# Design review: a minibinder against a Paenibacillus DUF1292 protein

The target is a DUF1292 domain-containing protein from Paenibacillus, and the sequence used here may cover only one domain of it.

Target sequence: MIAYGGTELKELRFERMEARIEPRDEQWIDVEVRFRLADGSVPPEGFEELSALLICTHDGEIFDIVPQDEGRDCEFRFTESEKQQLRSFYEREVRHRIG

Starting binder, 94 residues: SSEEVRQILERIRGDVSAEPLPDGSARVTQRSGGRTRESNVFLSEAILAVLSGDPDWEEILRSKSEEERRHVLMRALRYLPLDAQRELLRVIKQ

The site spans strands and loops of the target. The strands supply hydrophobic I55, F63 and V66 along with acidic D30 and D64. The loops contribute aromatic Y4 and W28, acidic D25 and E26, and a charge-rich stretch from R72 to R77.

All structures and binding outcomes here come from computed predictions, with nothing measured. Each design mutates the best binder so far, called the incumbent, and is compared with it.

## 1. I to P at position 47

Binder I47, in helix 2, only grazes target D73. With proline there, the design scores above the starting binder and becomes the incumbent.

P47 has just as little contact, but binder S44 gains hydrogen bonds to target D73, while binder E45 comes near the like charge of target E75. Proline may work indirectly, by shaping the preceding loop.

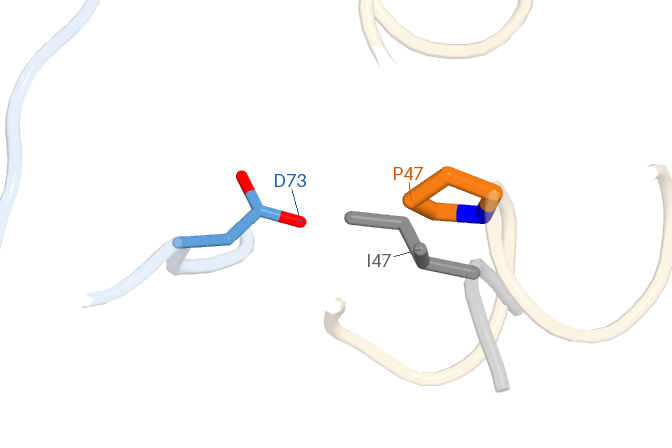
I to P at position 47, with the old side chain in gray, the new one in orange and target D73 in blue. Dashes in these pictures mark polar contacts in a single prediction; the description keeps to bonds found in a majority of the models.

## 2. P to T at position 47 and R to E at position 78

Binder P47 lies at the edge of target D73. Binder R78, in helix 4, forms a salt bridge with target D30 and rests against W28, near R24. Predicted binding is far weaker, and both mutations are dropped.

The model cannot place this binder reliably, so its contacts are unknown. An acid facing target D30 is a plausible cause, but its effect cannot be separated from the loss of proline.

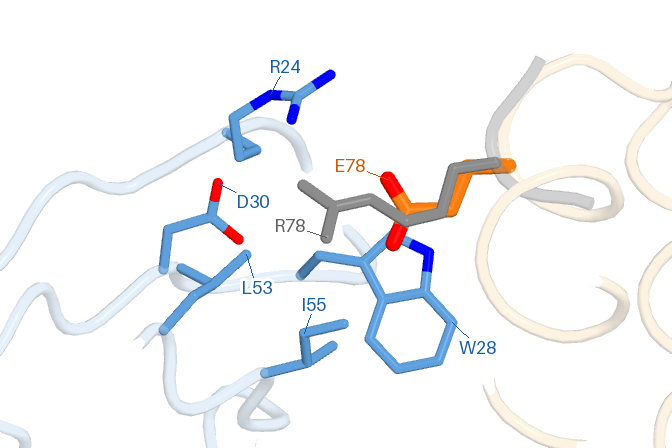
R to E at position 78, overlaid on the incumbent's pose, with target R24, W28, D30, L53 and I55.

## 3. E to P at position 45

Binder E45, in helix 2, holds its negative charge close to target E75. The mutation is expected to help and is carried forward.

P45 makes only light contact with that glutamate. Relief of charge repulsion is the likely benefit, and proline also tends to suit the start of a helix.

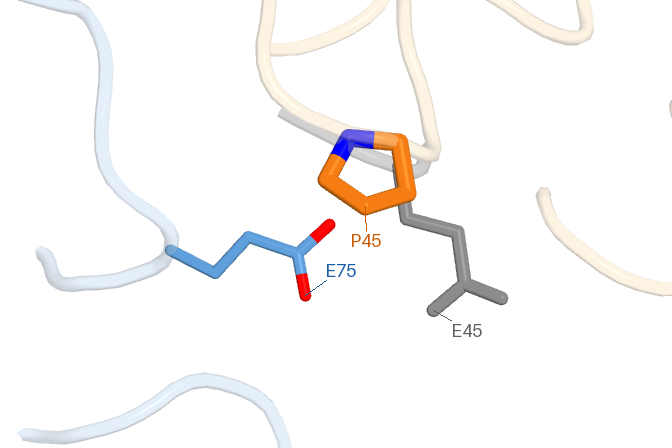
E to P at position 45, beside target E75.

## 4. Y to F at position 79

Binder Y79, in helix 4, hydrogen-bonds to target D73 in the starting design but has no consistent partner on the target in the incumbent. The phenylalanine design scores far below the incumbent, so tyrosine stays.

F79 also lacks a consistent contact. Binder R78 loses its packing against target W28 and I55, and packing on target R77 passes from binder E67 to E68. The tyrosine hydroxyl may help position helix 4 indirectly.

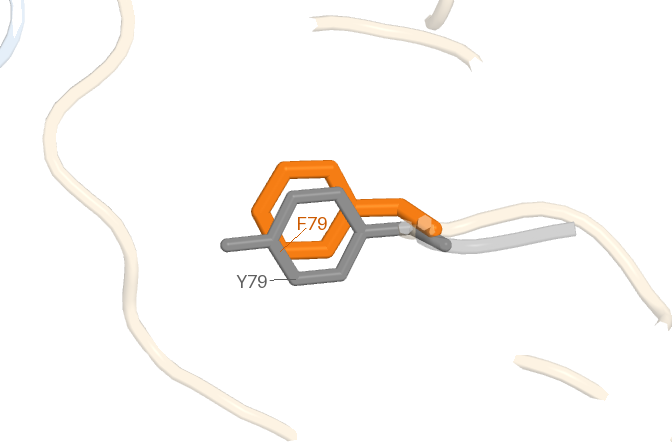
Y to F at position 79, with no target residue near enough to draw.

## 5. F to Y at position 42 and K to Q at position 64

Both positions lie in binder loops, where F42 rests on target R72 and K64 brushes target Y4. Together the mutations are expected to hurt, and neither is kept.

The new side chains make much the same contacts, and binder L82 gains packing on target Q27. These contacts explain neither the decline nor which mutation causes it.

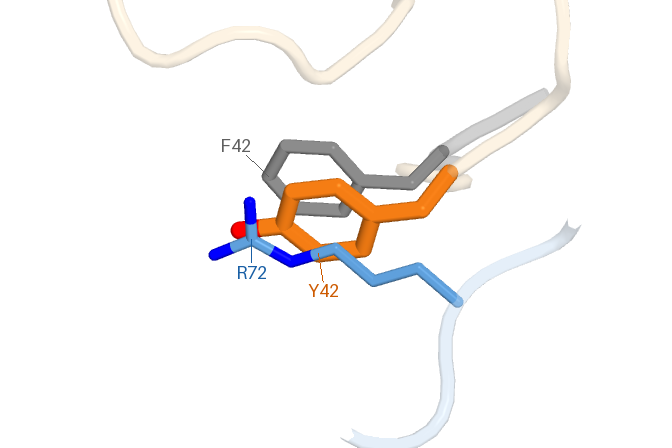
F to Y at position 42, beside target R72.

## 6. R to K at position 78 and L to Y at position 89

Binder R78 pairs with target D30 and lies against W28 and I55. Binder L89, in helix 5, sits on target W28 and F63. Predicted binding is much weaker with these mutations, and the incumbent stands.

K78 preserves the salt bridge and packing, whereas Y89 makes no lasting contact. Binder A46 loses its backbone hydrogen bond to target E75, and binder M74 leaves target I55. A poor fit for the larger tyrosine is plausible, though lysine may share the blame.

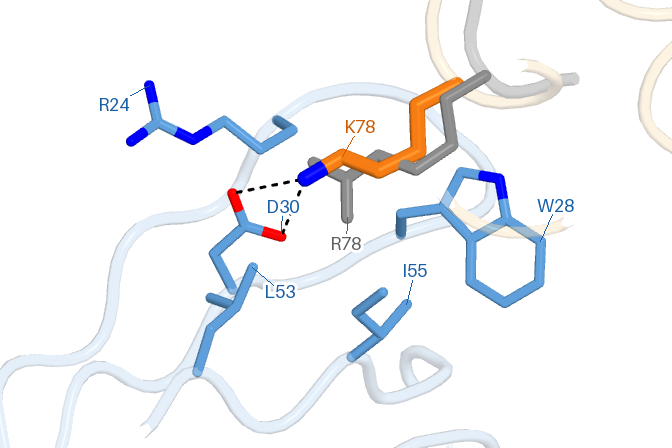
R to K at position 78, among target R24, W28, D30, L53 and I55.

## 7. E to W at position 67

Binder E67, in helix 4, packs against target R77 and forms salt bridges with R77 and K83, although target E80 is nearby. Tryptophan scores far below glutamate and is rejected.

W67 still touches R77 but cannot form salt bridges, and binder E68 loses its own bridge to that arginine. Binder A46 and M74 also lose their respective contacts with target E75 and I55. This basic patch appears to need an opposing charge more than added bulk.

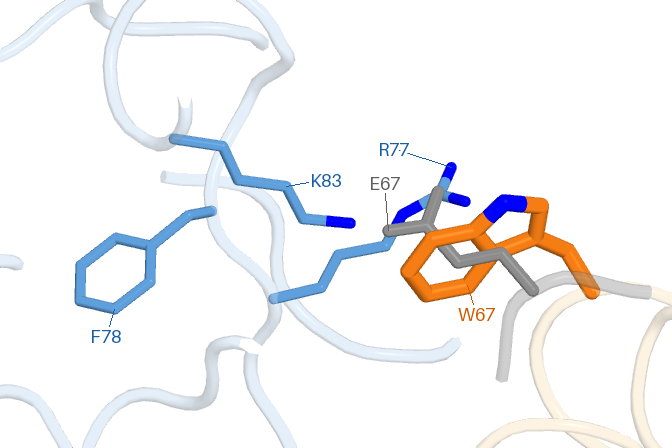
E to W at position 67, with target R77, F78 and K83.

## 8. H to D at position 71

In the incumbent, binder H71 of helix 4 leans on target V66. Predicted binding is stronger with aspartate, making this the new incumbent.

D71 hydrogen-bonds to target Y4 and packs against Y4 and R77. Binder V72 also reaches Y4, binder R75 bonds to the backbone of target C74, and the backbones of binder F42 and target D73 form a hydrogen bond. A short hydrogen-bond acceptor seems to seat this region better, enough to offset the nearby negative charge of target D64 and some lost contacts with target E75 and R77.

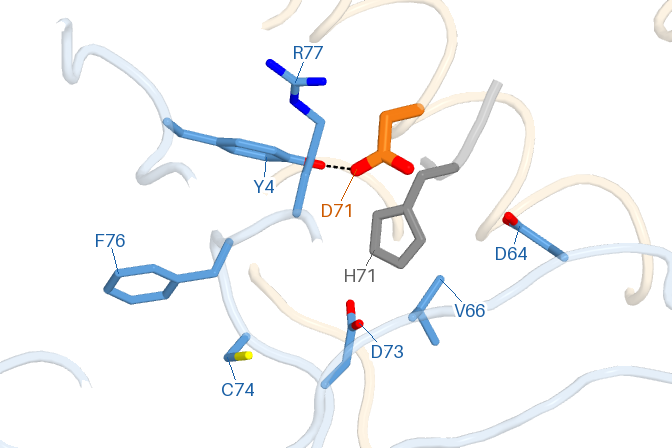
H to D at position 71, with target residues including Y4, D64, V66 and R77.

## 9. S to E at position 44

Binder S44, in a loop, hydrogen-bonds to target D73 through both backbone and side chain, and touches D73 and C74. The mutation is expected to hurt badly, so serine remains.

E44 keeps the backbone bond but loses the side-chain bond and lies against acidic target E75. Binder V72 also slips off target Y4. The likely cost is exchanging a small hydrogen-bond donor for a negative charge beside an acidic loop.

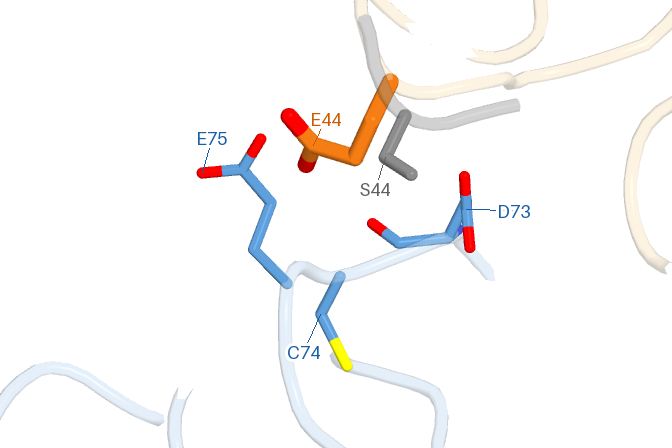
S to E at position 44, with target D73, C74 and E75.

## 10. S to R at position 39 and L to V at position 77

Binder S39, in strand 3, has no regular contact with the target, while L77, in helix 4, rests on target F63. This design scores above the incumbent, and both mutations are carried forward.

R39 forms a salt bridge with target D25, and V77 keeps the contact with F63. The new charge pair is a reasonable explanation, but neither mutation is tested alone.

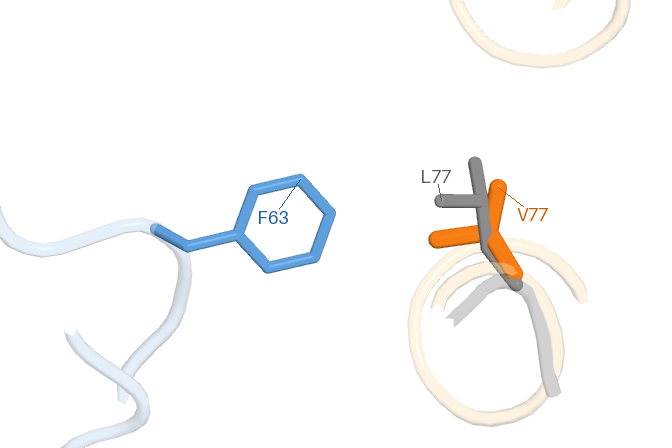
L to V at position 77, beside target F63.

## 11. L to E at position 43

Binder L43 is a loop residue in marginal contact with target D73. With glutamate, predicted binding is far weaker, and the mutation is discarded.

E43 puts a negative charge near that aspartate, and binder M74 loses its packing on target D64. Repulsion from the acidic loop probably contributes, as at positions 44 and 45.

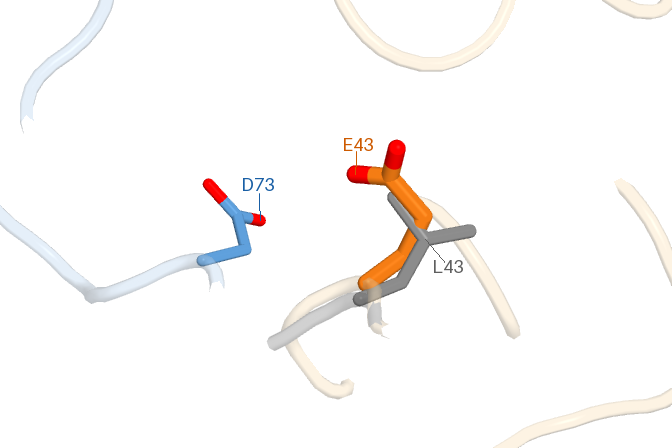
L to E at position 43, beside target D73.

## 12. A to V at position 26 and Y to F at position 79

Neither binder A26, in strand 2, nor binder Y79 consistently touches the target. The pair of mutations scores below the incumbent and is set aside.

V26 and F79 likewise make no steady contact, but the backbone bond between binder F42 and target D73 disappears. Design 4 makes F79 the natural suspect. The milder decline here does not show that V26 compensates, because the incumbent has also changed.

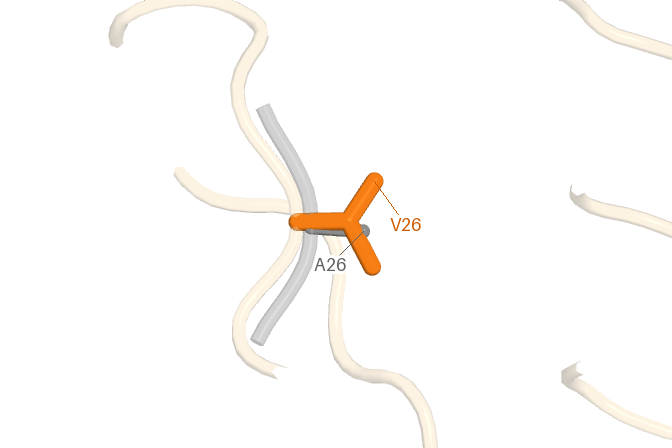
A to V at position 26, with no target residue close enough to show.

## 13. L to H at position 43

Binder L43 only skims target D73 from its loop. Histidine is expected to hurt, and leucine is retained.

H43 makes a backbone hydrogen bond to D73, and binder A46 regains its bond to target E75. However, binder F42 loses its bond to D73, binder S44 stops packing there, and binder K64 leaves target Y4. Since both polar replacements score lower, leucine may support the loop's shape, with glutamate's charge adding a further penalty.

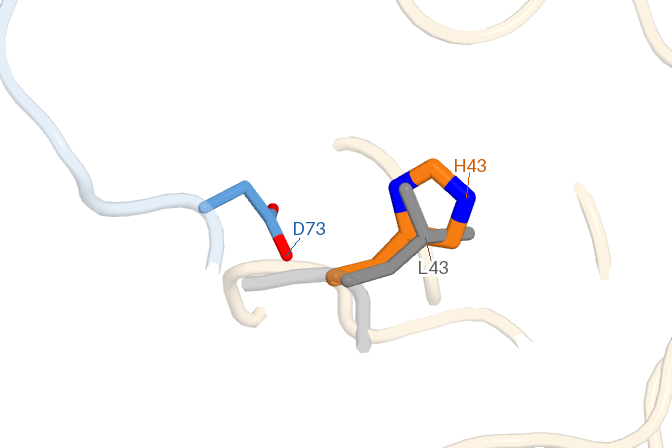
L to H at position 43, beside target D73.

## 14. I to V at position 12

Binder I12, in helix 1, has no persistent contact with the target. Predicted binding is essentially unchanged, and the incumbent keeps isoleucine.

V12 also stays out of the interface, where trimming a methylene group apparently matters little.

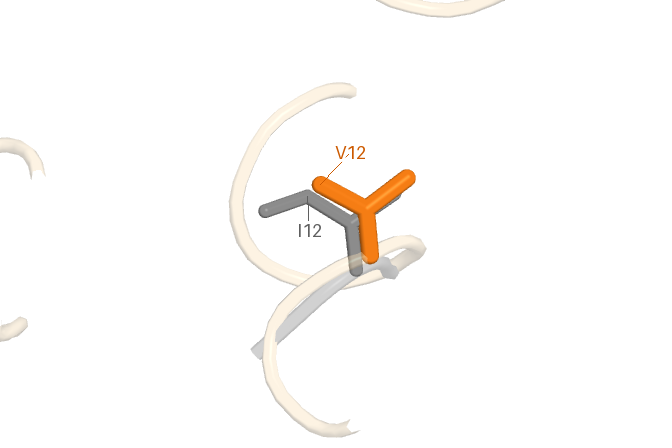
I to V at position 12, with no target residue within drawing range.

## 15. V to L at position 72

Binder V72, in helix 4, sits against target Y4. The leucine design scores below the incumbent, which stays in place.

Although larger, L72 hardly reaches Y4, and binder K64 loses its packing on the same residue. Compact valine probably fits beside this ring more easily.

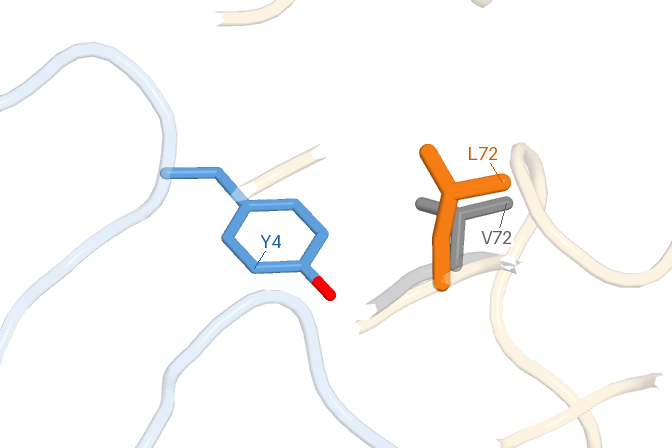
V to L at position 72, beside target Y4.

## 16. D to M at position 71

Binder D71 hydrogen-bonds to target Y4 and contacts Y4 and R77, close to acidic target D64. Methionine is expected to hurt considerably and is not adopted.

M71 retains only the packing on R77. Binder R75 picks up a bond to Y4 and packing on target D73, but binder F42 and Q85 lose their respective bonds to target D73 and Q27. With histidine also scoring below aspartate, a short acidic group here seems worth the nearby like charge.

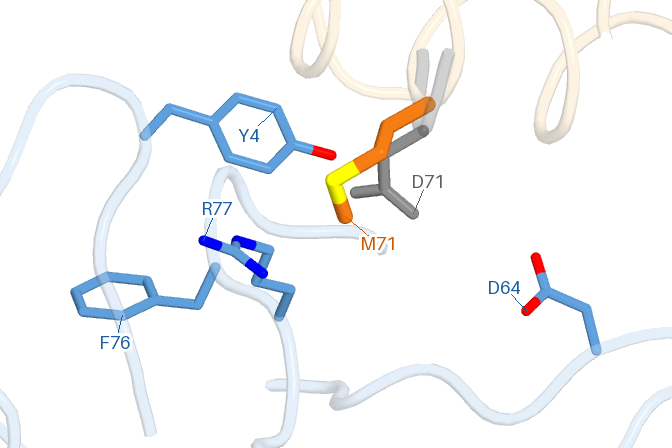
D to M at position 71, with target Y4, D64, F76 and R77.

## The best design and what the target favors

Design 10 is the best overall, scoring far above the start with a confidently predicted interface. It carries S to R at position 39, E to P at position 45, I to P at position 47, H to D at position 71 and L to V at position 77.

Final sequence: SSEEVRQILERIRGDVSAEPLPDGSARVTQRSGGRTRERNVFLSPAPLAVLSGDPDWEEILRSKSEEERRDVLMRAVRYLPLDAQRELLRVIKQ

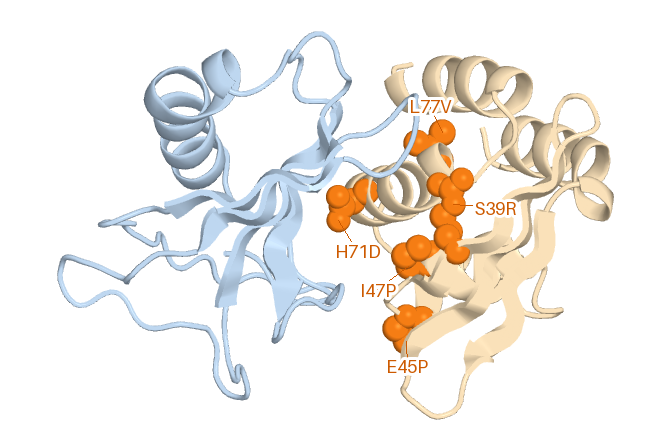
The final complex, with the target in pale blue, the binder in pale orange and side chains that differ from the start as orange spheres.

The predictions favor a binder whose helix 4 carries much of the interface through well-placed charges. Binder E67 pairs with target R77, binder D71 bonds to target Y4, and binder R75 pairs with target D73. Binder R78 bridges to target D30 while lying against W28 and I55. Among the hydrophobic contacts, compact binder V72 suits target Y4, and binder M74, V77 and L89 cover target F63.

Against the target's D73 to E75 loop, the favored binder segment is uncharged, with a backbone hydrogen bond from F42, leucine at 43, a small donor at 44 and prolines at 45 and 47. Binder arginines at 35, 37 and 39 complement target E26 and D25, though their individual contributions are untested.

The predictions argue against acids at binder positions 43 to 45, larger hydrophobic replacements at 67, 71 or 72, and removal of the Y79 hydroxyl, even though it has no steady partner on the target. They also favor keeping binder R78 and L89, with the caution that this evidence comes only from paired mutations.